# Nanobody mutations at the surface of YchJ

The target was the UPF0225 protein YchJ from *Nitrosophilus labii*, possibly a single domain of it: MAPDALTLMKSRYCAYATGKVHYIIKTTHPDNSDYTEDTKRWKEDIALFCKNTDFLKLTVLQFIDGKEEAYVTFSAILSSGELKEKSRFLKKDGKWLYVDGEFN

The starting binder was a 121-residue nanobody: QVQLVESGGGLVQAGGSLRLSCAASGYTFSIYDMGWFRQAPGKEREGVAAMSSRTDRTLYADSVKGRFTISRDKGKNTVYLQMDSLKPEDTATYYCAARLYAQFFLYFDQWGQGTQVTVSS

The site spanned the target's helices (Tyr13, Tyr16, Asp45, Phe49), strands (Phe74, Leu83, Glu85, Tyr98) and loops (Ser33, Asp34, Ser80, Phe103). The nanobody met it mainly through CDR3, the third complementarity-determining loop.

All structures and binding effects described here were computed, and none was tested experimentally. Each step mutated the current lead, the best design up to then, and was compared with it. Numbering is sequential along each chain, without an antibody numbering scheme.

## Step 1: S52T

The binder's Ser52, in CDR2, grazed the target's Ser33. With threonine, predicted binding was essentially unchanged, and the starting design remained the lead. The added methyl group brought closer contact with Ser33, but a CDR3 backbone hydrogen bond to the target's Tyr16 disappeared.

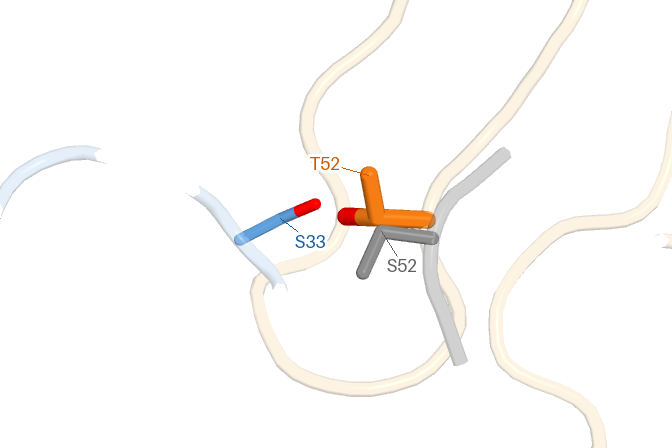
S52T beside the target's Ser33, with the old side chain gray, the new one orange and target residues blue, as in all close-ups. Dashes in these pictures mark polar contacts in a single prediction; the text goes by what most predictions agree on, which may be fewer bonds.

## Step 2: R57H

In CDR2, Arg57 formed a salt bridge with the target's Asp100. Histidine made no appreciable difference to predicted binding and was not kept. Shorter and mostly uncharged, it hardly reached Asp100, suggesting that the bridge contributed little here.

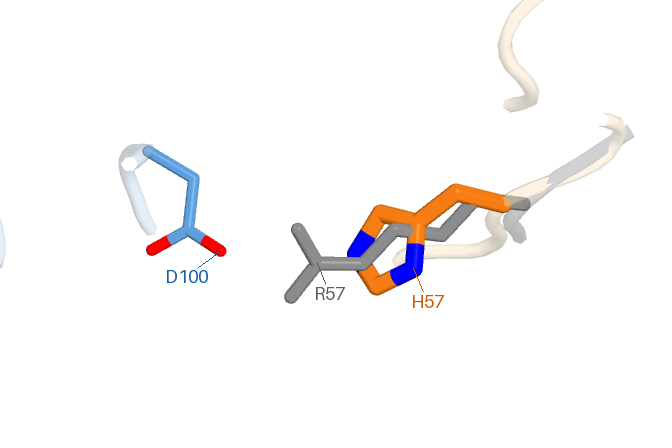
R57H with the target's Asp100.

## Step 3: F105G

Phe105 of CDR3 lay against the target's Phe74, Leu83, Glu85, Ser87 and Tyr98. Glycine was predicted to impair binding and was rejected. Only faint contacts remained, so the mutation probably left this patch unfilled while loosening the loop.

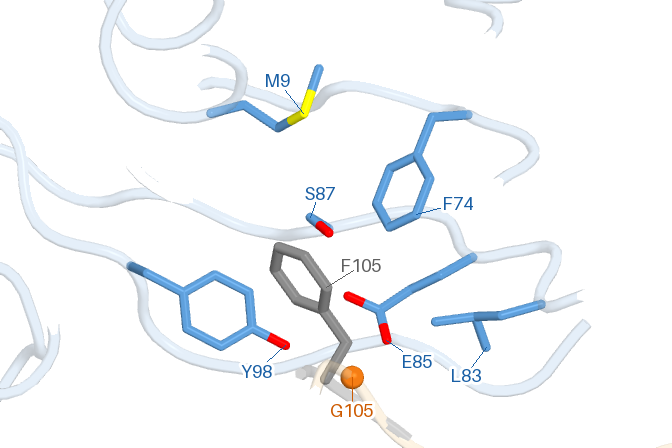
F105G with the target's Phe74, Leu83, Glu85 and Tyr98.

## Step 4: Y32I and A50W

Tyr32 in CDR1 touched the target's Asp34 and hydrogen-bonded to Asp45, while Ala50 in CDR2 brushed the target's Phe103. The pair was predicted to destabilize the complex severely and was discarded. No reliable binding arrangement emerged. Tryptophan may have been too bulky, but neither mutation could be blamed individually.

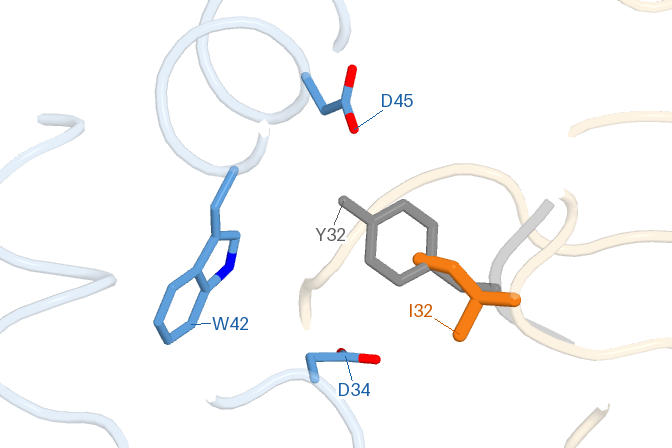
Y32I with the target's Asp34, Trp42 and Asp45.

## Step 5: Y101L and Y107N

Within CDR3, Tyr101 rested on the target's Leu48 and Phe49, and Tyr107 contacted Leu78 and Leu83 and hydrogen-bonded to Ser80. Predicted binding stayed about level, so the lead stood. Leucine preserved the hydrophobic contacts, whereas asparagine kept only Leu83. The contacts did not explain why this loss was tolerated.

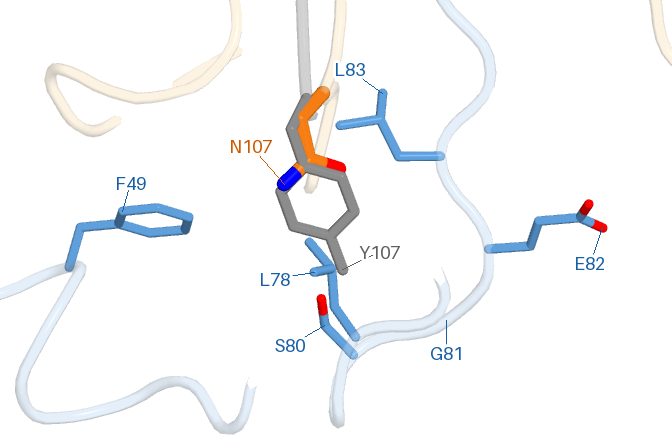
Y107N with the target's Leu78, Ser80 and Leu83.

## Step 6: F105S

Serine replaced Phe105, whose ring covered the target's strands around Phe74 and Tyr98. Predicted binding was much weaker, and the mutation was dropped. The complex could not be modeled with confidence. Like glycine, serine was probably too short to occupy this patch.

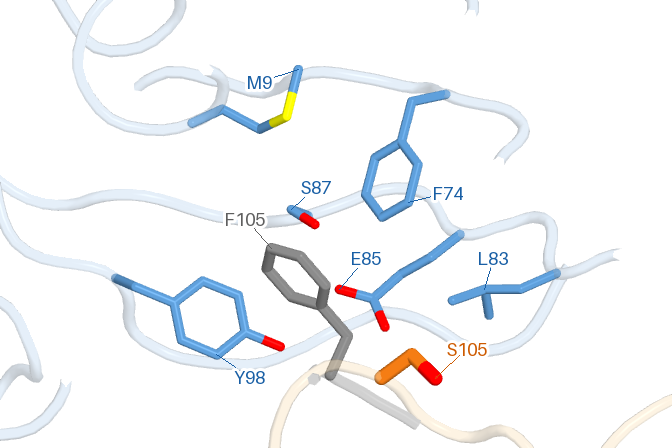
F105S with the target's Phe74, Leu83 and Tyr98.

## Step 7: Y101P

Proline replaced Tyr101, removing the ring that lay on the target's Leu48 and Phe49. This was predicted to improve binding and gave a new lead. Pro101 only skimmed the target's Asp34 and Asp45, and the binder's Tyr32 lost its contacts. However, the binder's Ala102 and Asp62 gained backbone hydrogen bonds to the target's Asp34 and Asn104, respectively. Proline restricts the backbone and may have favored a better-fitting loop shape.

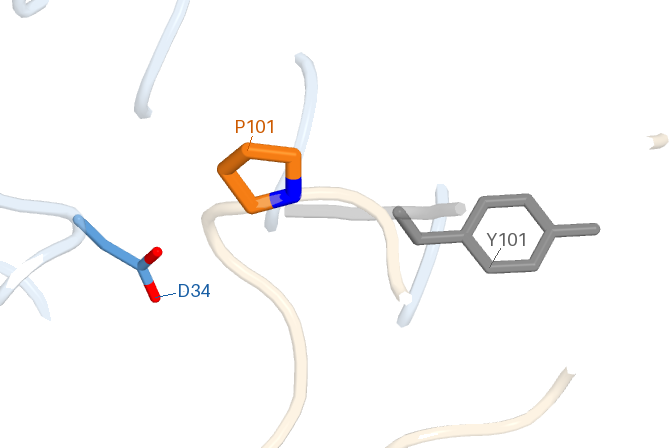
Y101P near the target's Asp34, with the old binder superimposed on the new pose.

## Step 8: R57K and L106I

Arg57 now hydrogen-bonded to the backbone of the target's Asp31. Leu106 of CDR3 touched the target's Gly101 and made a backbone hydrogen bond to Glu85. Although conservative, the mutations were together predicted to impair binding greatly and were rejected. No dependable pose was obtained. Isoleucine branches next to the backbone and might have disturbed that bond, but its effect was not isolated.

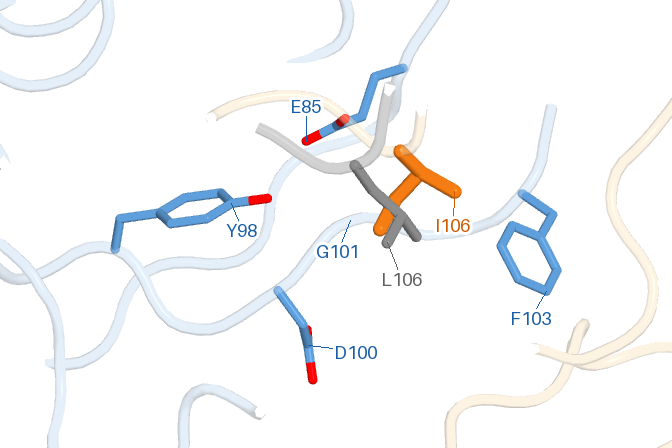
L106I with the target's Glu85, Gly101 and Phe103.

## Step 9: Q103S

The binder's Gln103, in CDR3, lay against the target's Phe49 and bonded through its backbone to Tyr16. Predicted binding was stronger with serine, which was carried forward. Ser103 kept the Tyr16 bond and added hydrogen bonds to the target's Arg12 and Trp42. The smaller side chain plausibly let the loop settle closer, although the two backbone bonds gained in step 7 were lost.

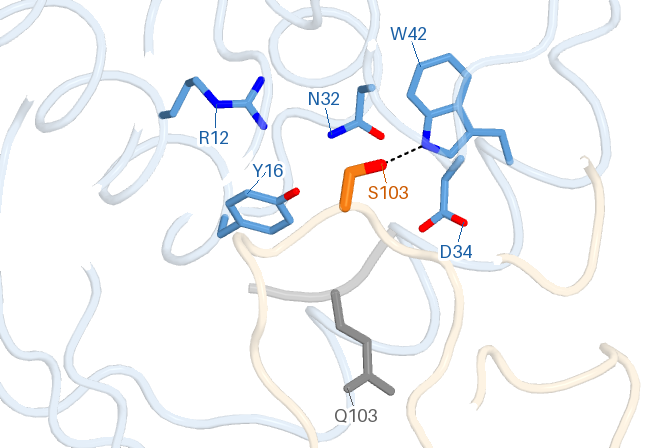
Q103S with the target's Arg12, Tyr16 and Trp42, the old binder overlaid on the new pose.

## Step 10: S103Y and F104L

The binder's Ser103 bonded to the target's Arg12, Tyr16 and Trp42, and Phe104 sat among Tyr13, Tyr16, Phe49, Phe55 and Leu78. The mutations were predicted to destabilize the complex markedly and were not retained. Tyr103 touched only Phe49, and Leu104 only Tyr16. Crowding at one position and underfilling at the other could both have contributed.

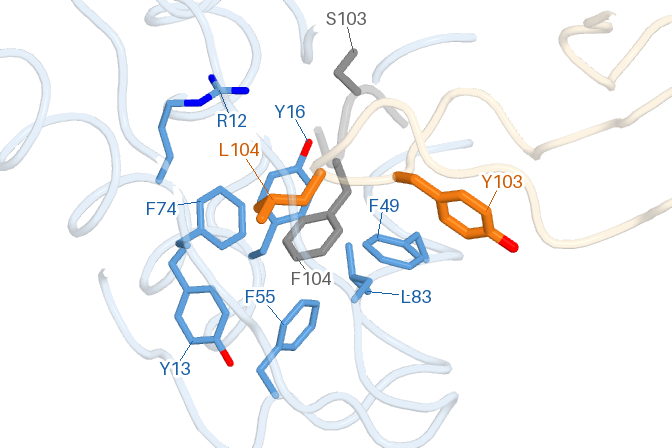
S103Y and F104L with the target's Tyr13, Tyr16, Phe49 and Phe55.

## Step 11: M34I and F105E

Met34 in CDR1 had no consistent target contact, while Phe105 touched the target's Met9, Phe74, Leu83, Glu85 and Tyr98. The pair was predicted to stabilize the complex and became the current lead. Glu105 formed a salt bridge with the target's Arg12 and still lay against Tyr98. Unlike glycine or serine, glutamate could apparently span the patch and reach a complementary charge. Ile34 made no lasting contact, though an indirect contribution remained possible.

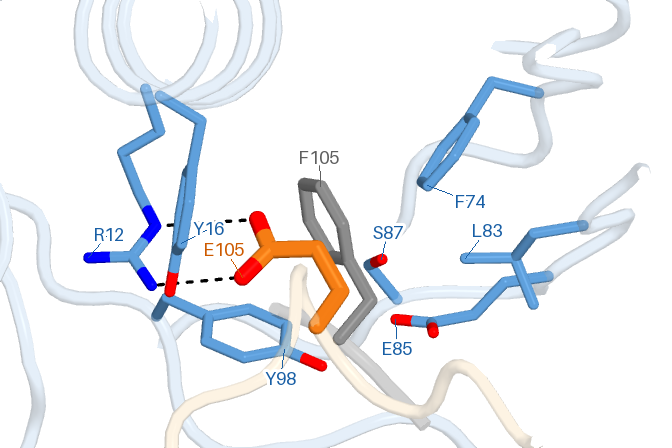
F105E with the target's Arg12, Phe74 and Tyr98.

## Step 12: F104Q

The binder's Phe104 was surrounded by the target's Tyr13, Tyr16, Phe49, Phe55, Phe74 and Leu83. Glutamine weakened predicted binding and was set aside. The pose shifted, and Gln104 made hydrogen bonds to the target's Tyr16, Asn32 and Tyr98. These apparently could not compensate for removing a ring from a largely aromatic pocket.

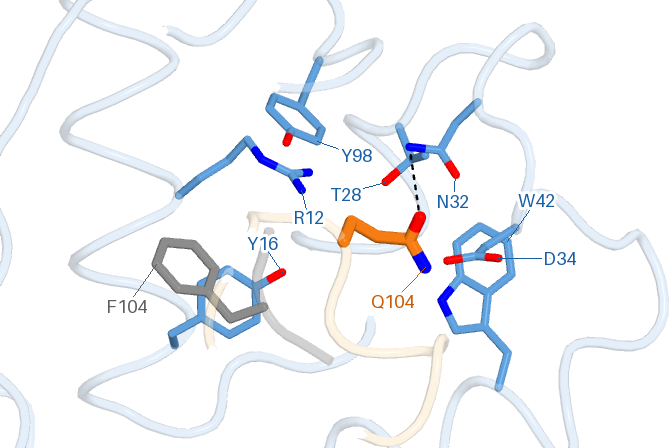
F104Q with the target's Tyr16, Asn32 and Tyr98, the old binder overlaid on the new pose.

## Step 13: Y32T and S53T

Neither Tyr32 in CDR1 nor Ser53 in CDR2 had a persistent target contact at this stage. With both changed to threonine, predicted binding was stronger, and the lead was updated. Thr32 grazed the target's Ser33 and Asp34, and Thr53 stayed clear. The benefit seemed indirect: the binder's Asp33 and Ser52 gained hydrogen bonds to the target's Ser33, and Arg57 regained its salt bridge to Asp100.

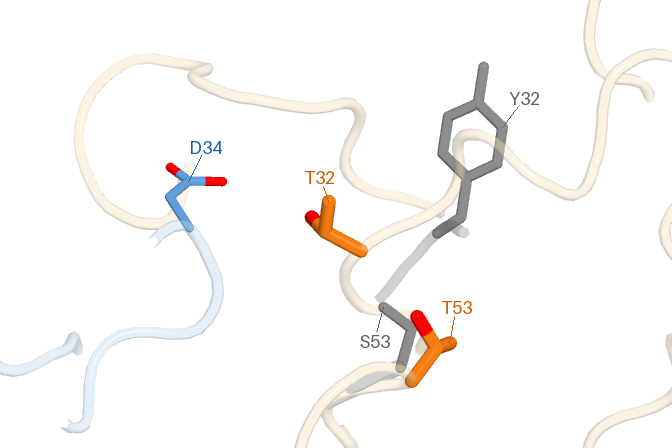
Y32T and S53T with the target's Asp34, the old binder superimposed on the new pose.

## Step 14: Y107T

The binder's Tyr107 contacted the target's Phe49, Leu78 and Leu83 and hydrogen-bonded to Ser80 and Gly81. Threonine was predicted to impair binding and was rejected. It kept only marginal contacts, probably for lack of reach. Since asparagine had been tolerated alongside Y101L, the value of tyrosine may have depended on the surrounding loop.

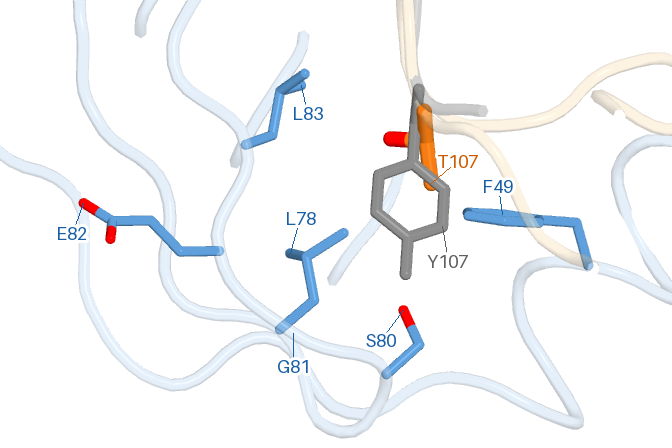
Y107T with the target's Leu78, Ser80, Gly81 and Leu83.

## Step 15: A50L

The binder's Ala50 now rested against the target's Phe103. Predicted binding was weaker with leucine, so alanine stayed. Leu50 kept that contact, but the binder's Asp62 lost its backbone hydrogen bond to the target's Asn104. Extra bulk may have displaced the end of the target chain.

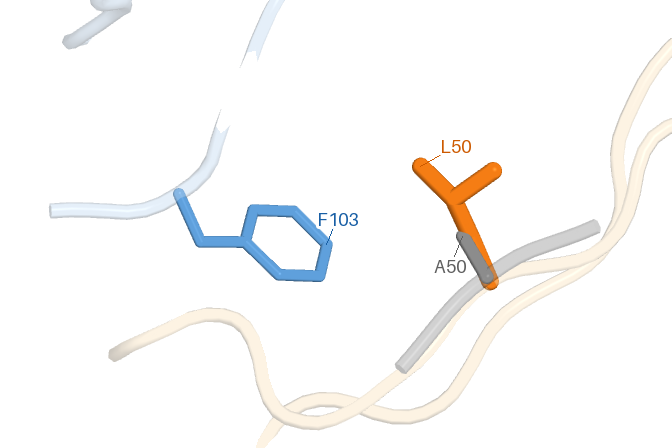
A50L against the target's Phe103.

## Step 16: P101R

The binder's Pro101 lay against the target's Asp45. Arginine was predicted to destabilize the complex and was not adopted. It formed a salt bridge with Asp45 but also approached the target's Arg41. Repulsion and the loss of proline's rigidity probably outweighed the new bridge.

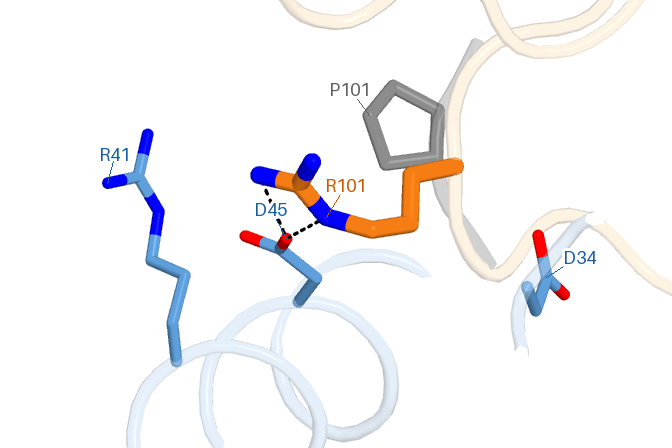
P101R with the target's Asp34, Arg41 and Asp45.

## Step 17: D33E and E105S

Asp33 in CDR1 hydrogen-bonded to the target's Ser33, while Glu105 paired with Arg12 and touched Phe74 and Tyr98. Predicted binding fell sharply, and both mutations were discarded. The hydrogen bond and salt bridge vanished, leaving glancing contacts. This agreed with the earlier results for short residues at position 105, although D33E may have shared responsibility.

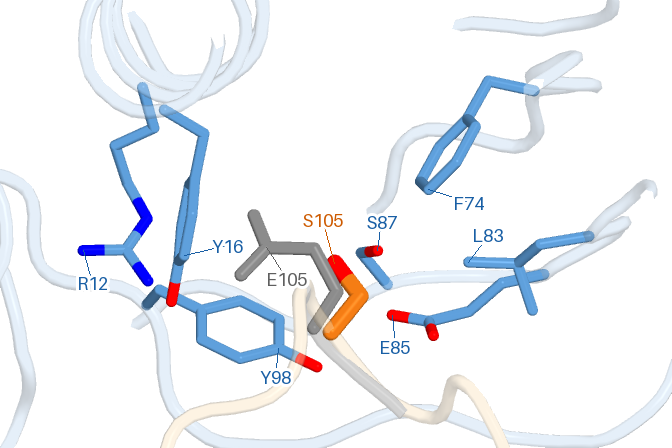
E105S with the target's Arg12, Phe74 and Tyr98.

## Step 18: R57S and Y107F

The binder's Arg57 paired with the target's Asp100, and Tyr107 hydrogen-bonded to Ser80 and Gly81. Together the mutations were predicted to impair binding, leaving the lead unchanged. Ser57 lost contact, and Phe107 kept the ring's packing but none of the hydrogen bonds. The missing hydroxyl was a plausible cause, but could not be separated from the missing salt bridge.

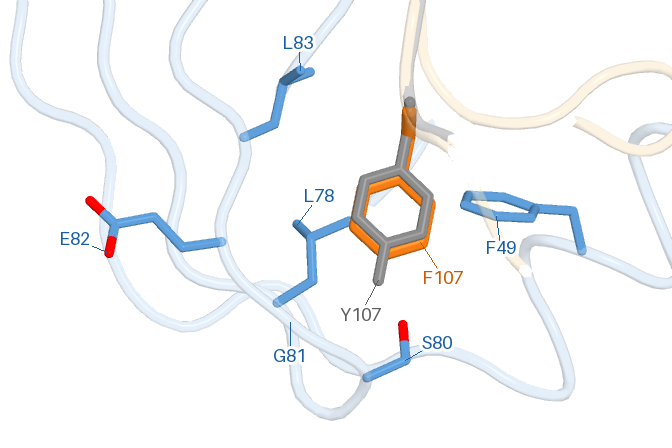
Y107F with the target's Phe49, Ser80, Gly81 and Leu83.

## Step 19: S103G and L106F

The binder's Ser103 now touched the target's Phe49, and Leu106 contacted Gly101 and bonded through its backbone to Glu85. Predicted binding was far weaker, and the pair was rejected. Gly103 made a backbone bond to the target's Tyr16 and Phe106 added contacts, while the binder's Pro101 and Tyr107 each lost one. The contacts did not readily explain so large a decline.

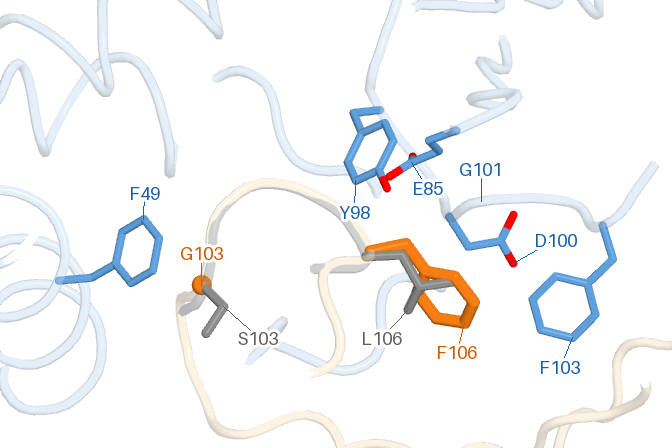
S103G and L106F with the target's Phe49, Glu85, Tyr98 and Gly101.

## The final design and the preferences of the site

The best design came from step 13 and carried Y32T, M34I, S53T, Y101P, Q103S and F105E. Its interface was modeled confidently, and its predicted binding was much stronger than at the start.

Its sequence was: QVQLVESGGGLVQAGGSLRLSCAASGYTFSITDIGWFRQAPGKEREGVAAMSTRTDRTLYADSVKGRFTISRDKGKNTVYLQMDSLKPEDTATYYCAARLPASFELYFDQWGQGTQVTVSS

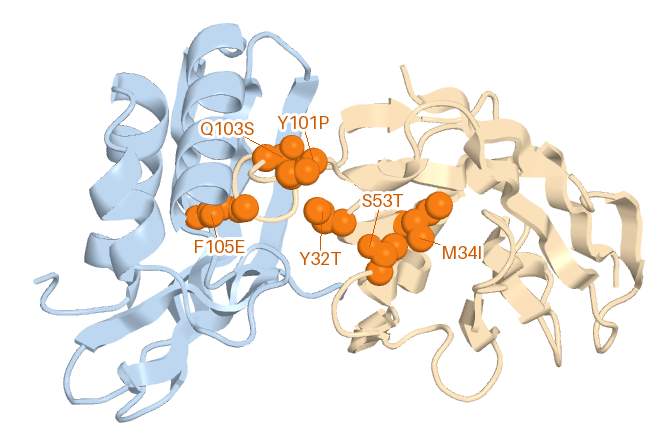
The final complex, with the target pale blue, the binder pale orange and the side chains that differ from the start as orange spheres.

The predictions favored an interface carried by CDR3, with rigid proline at binder position 101 and small serine at 103. They favored phenylalanine at 104 for the target's aromatic pocket, and a long side chain at 105, with glutamate able to reach the target's Arg12. Leucine at 106 maintained a backbone bond to the target's Glu85, and tyrosine at 107 combined packing with hydrogen bonds to Ser80 and Gly81. Outside CDR3, a small residue at 50 suited the target's Phe103, while the binder's Asp33 and Ser52 supplied hydrogen bonds to the target's Ser33.

The models argued against bulk at 50, arginine at 101, loss of the ring at 104, glycine or serine at 105 and, in the later loop, threonine at 107. Extra polar contacts were not favored when they came at the expense of hydrophobic fit or brought like charges together.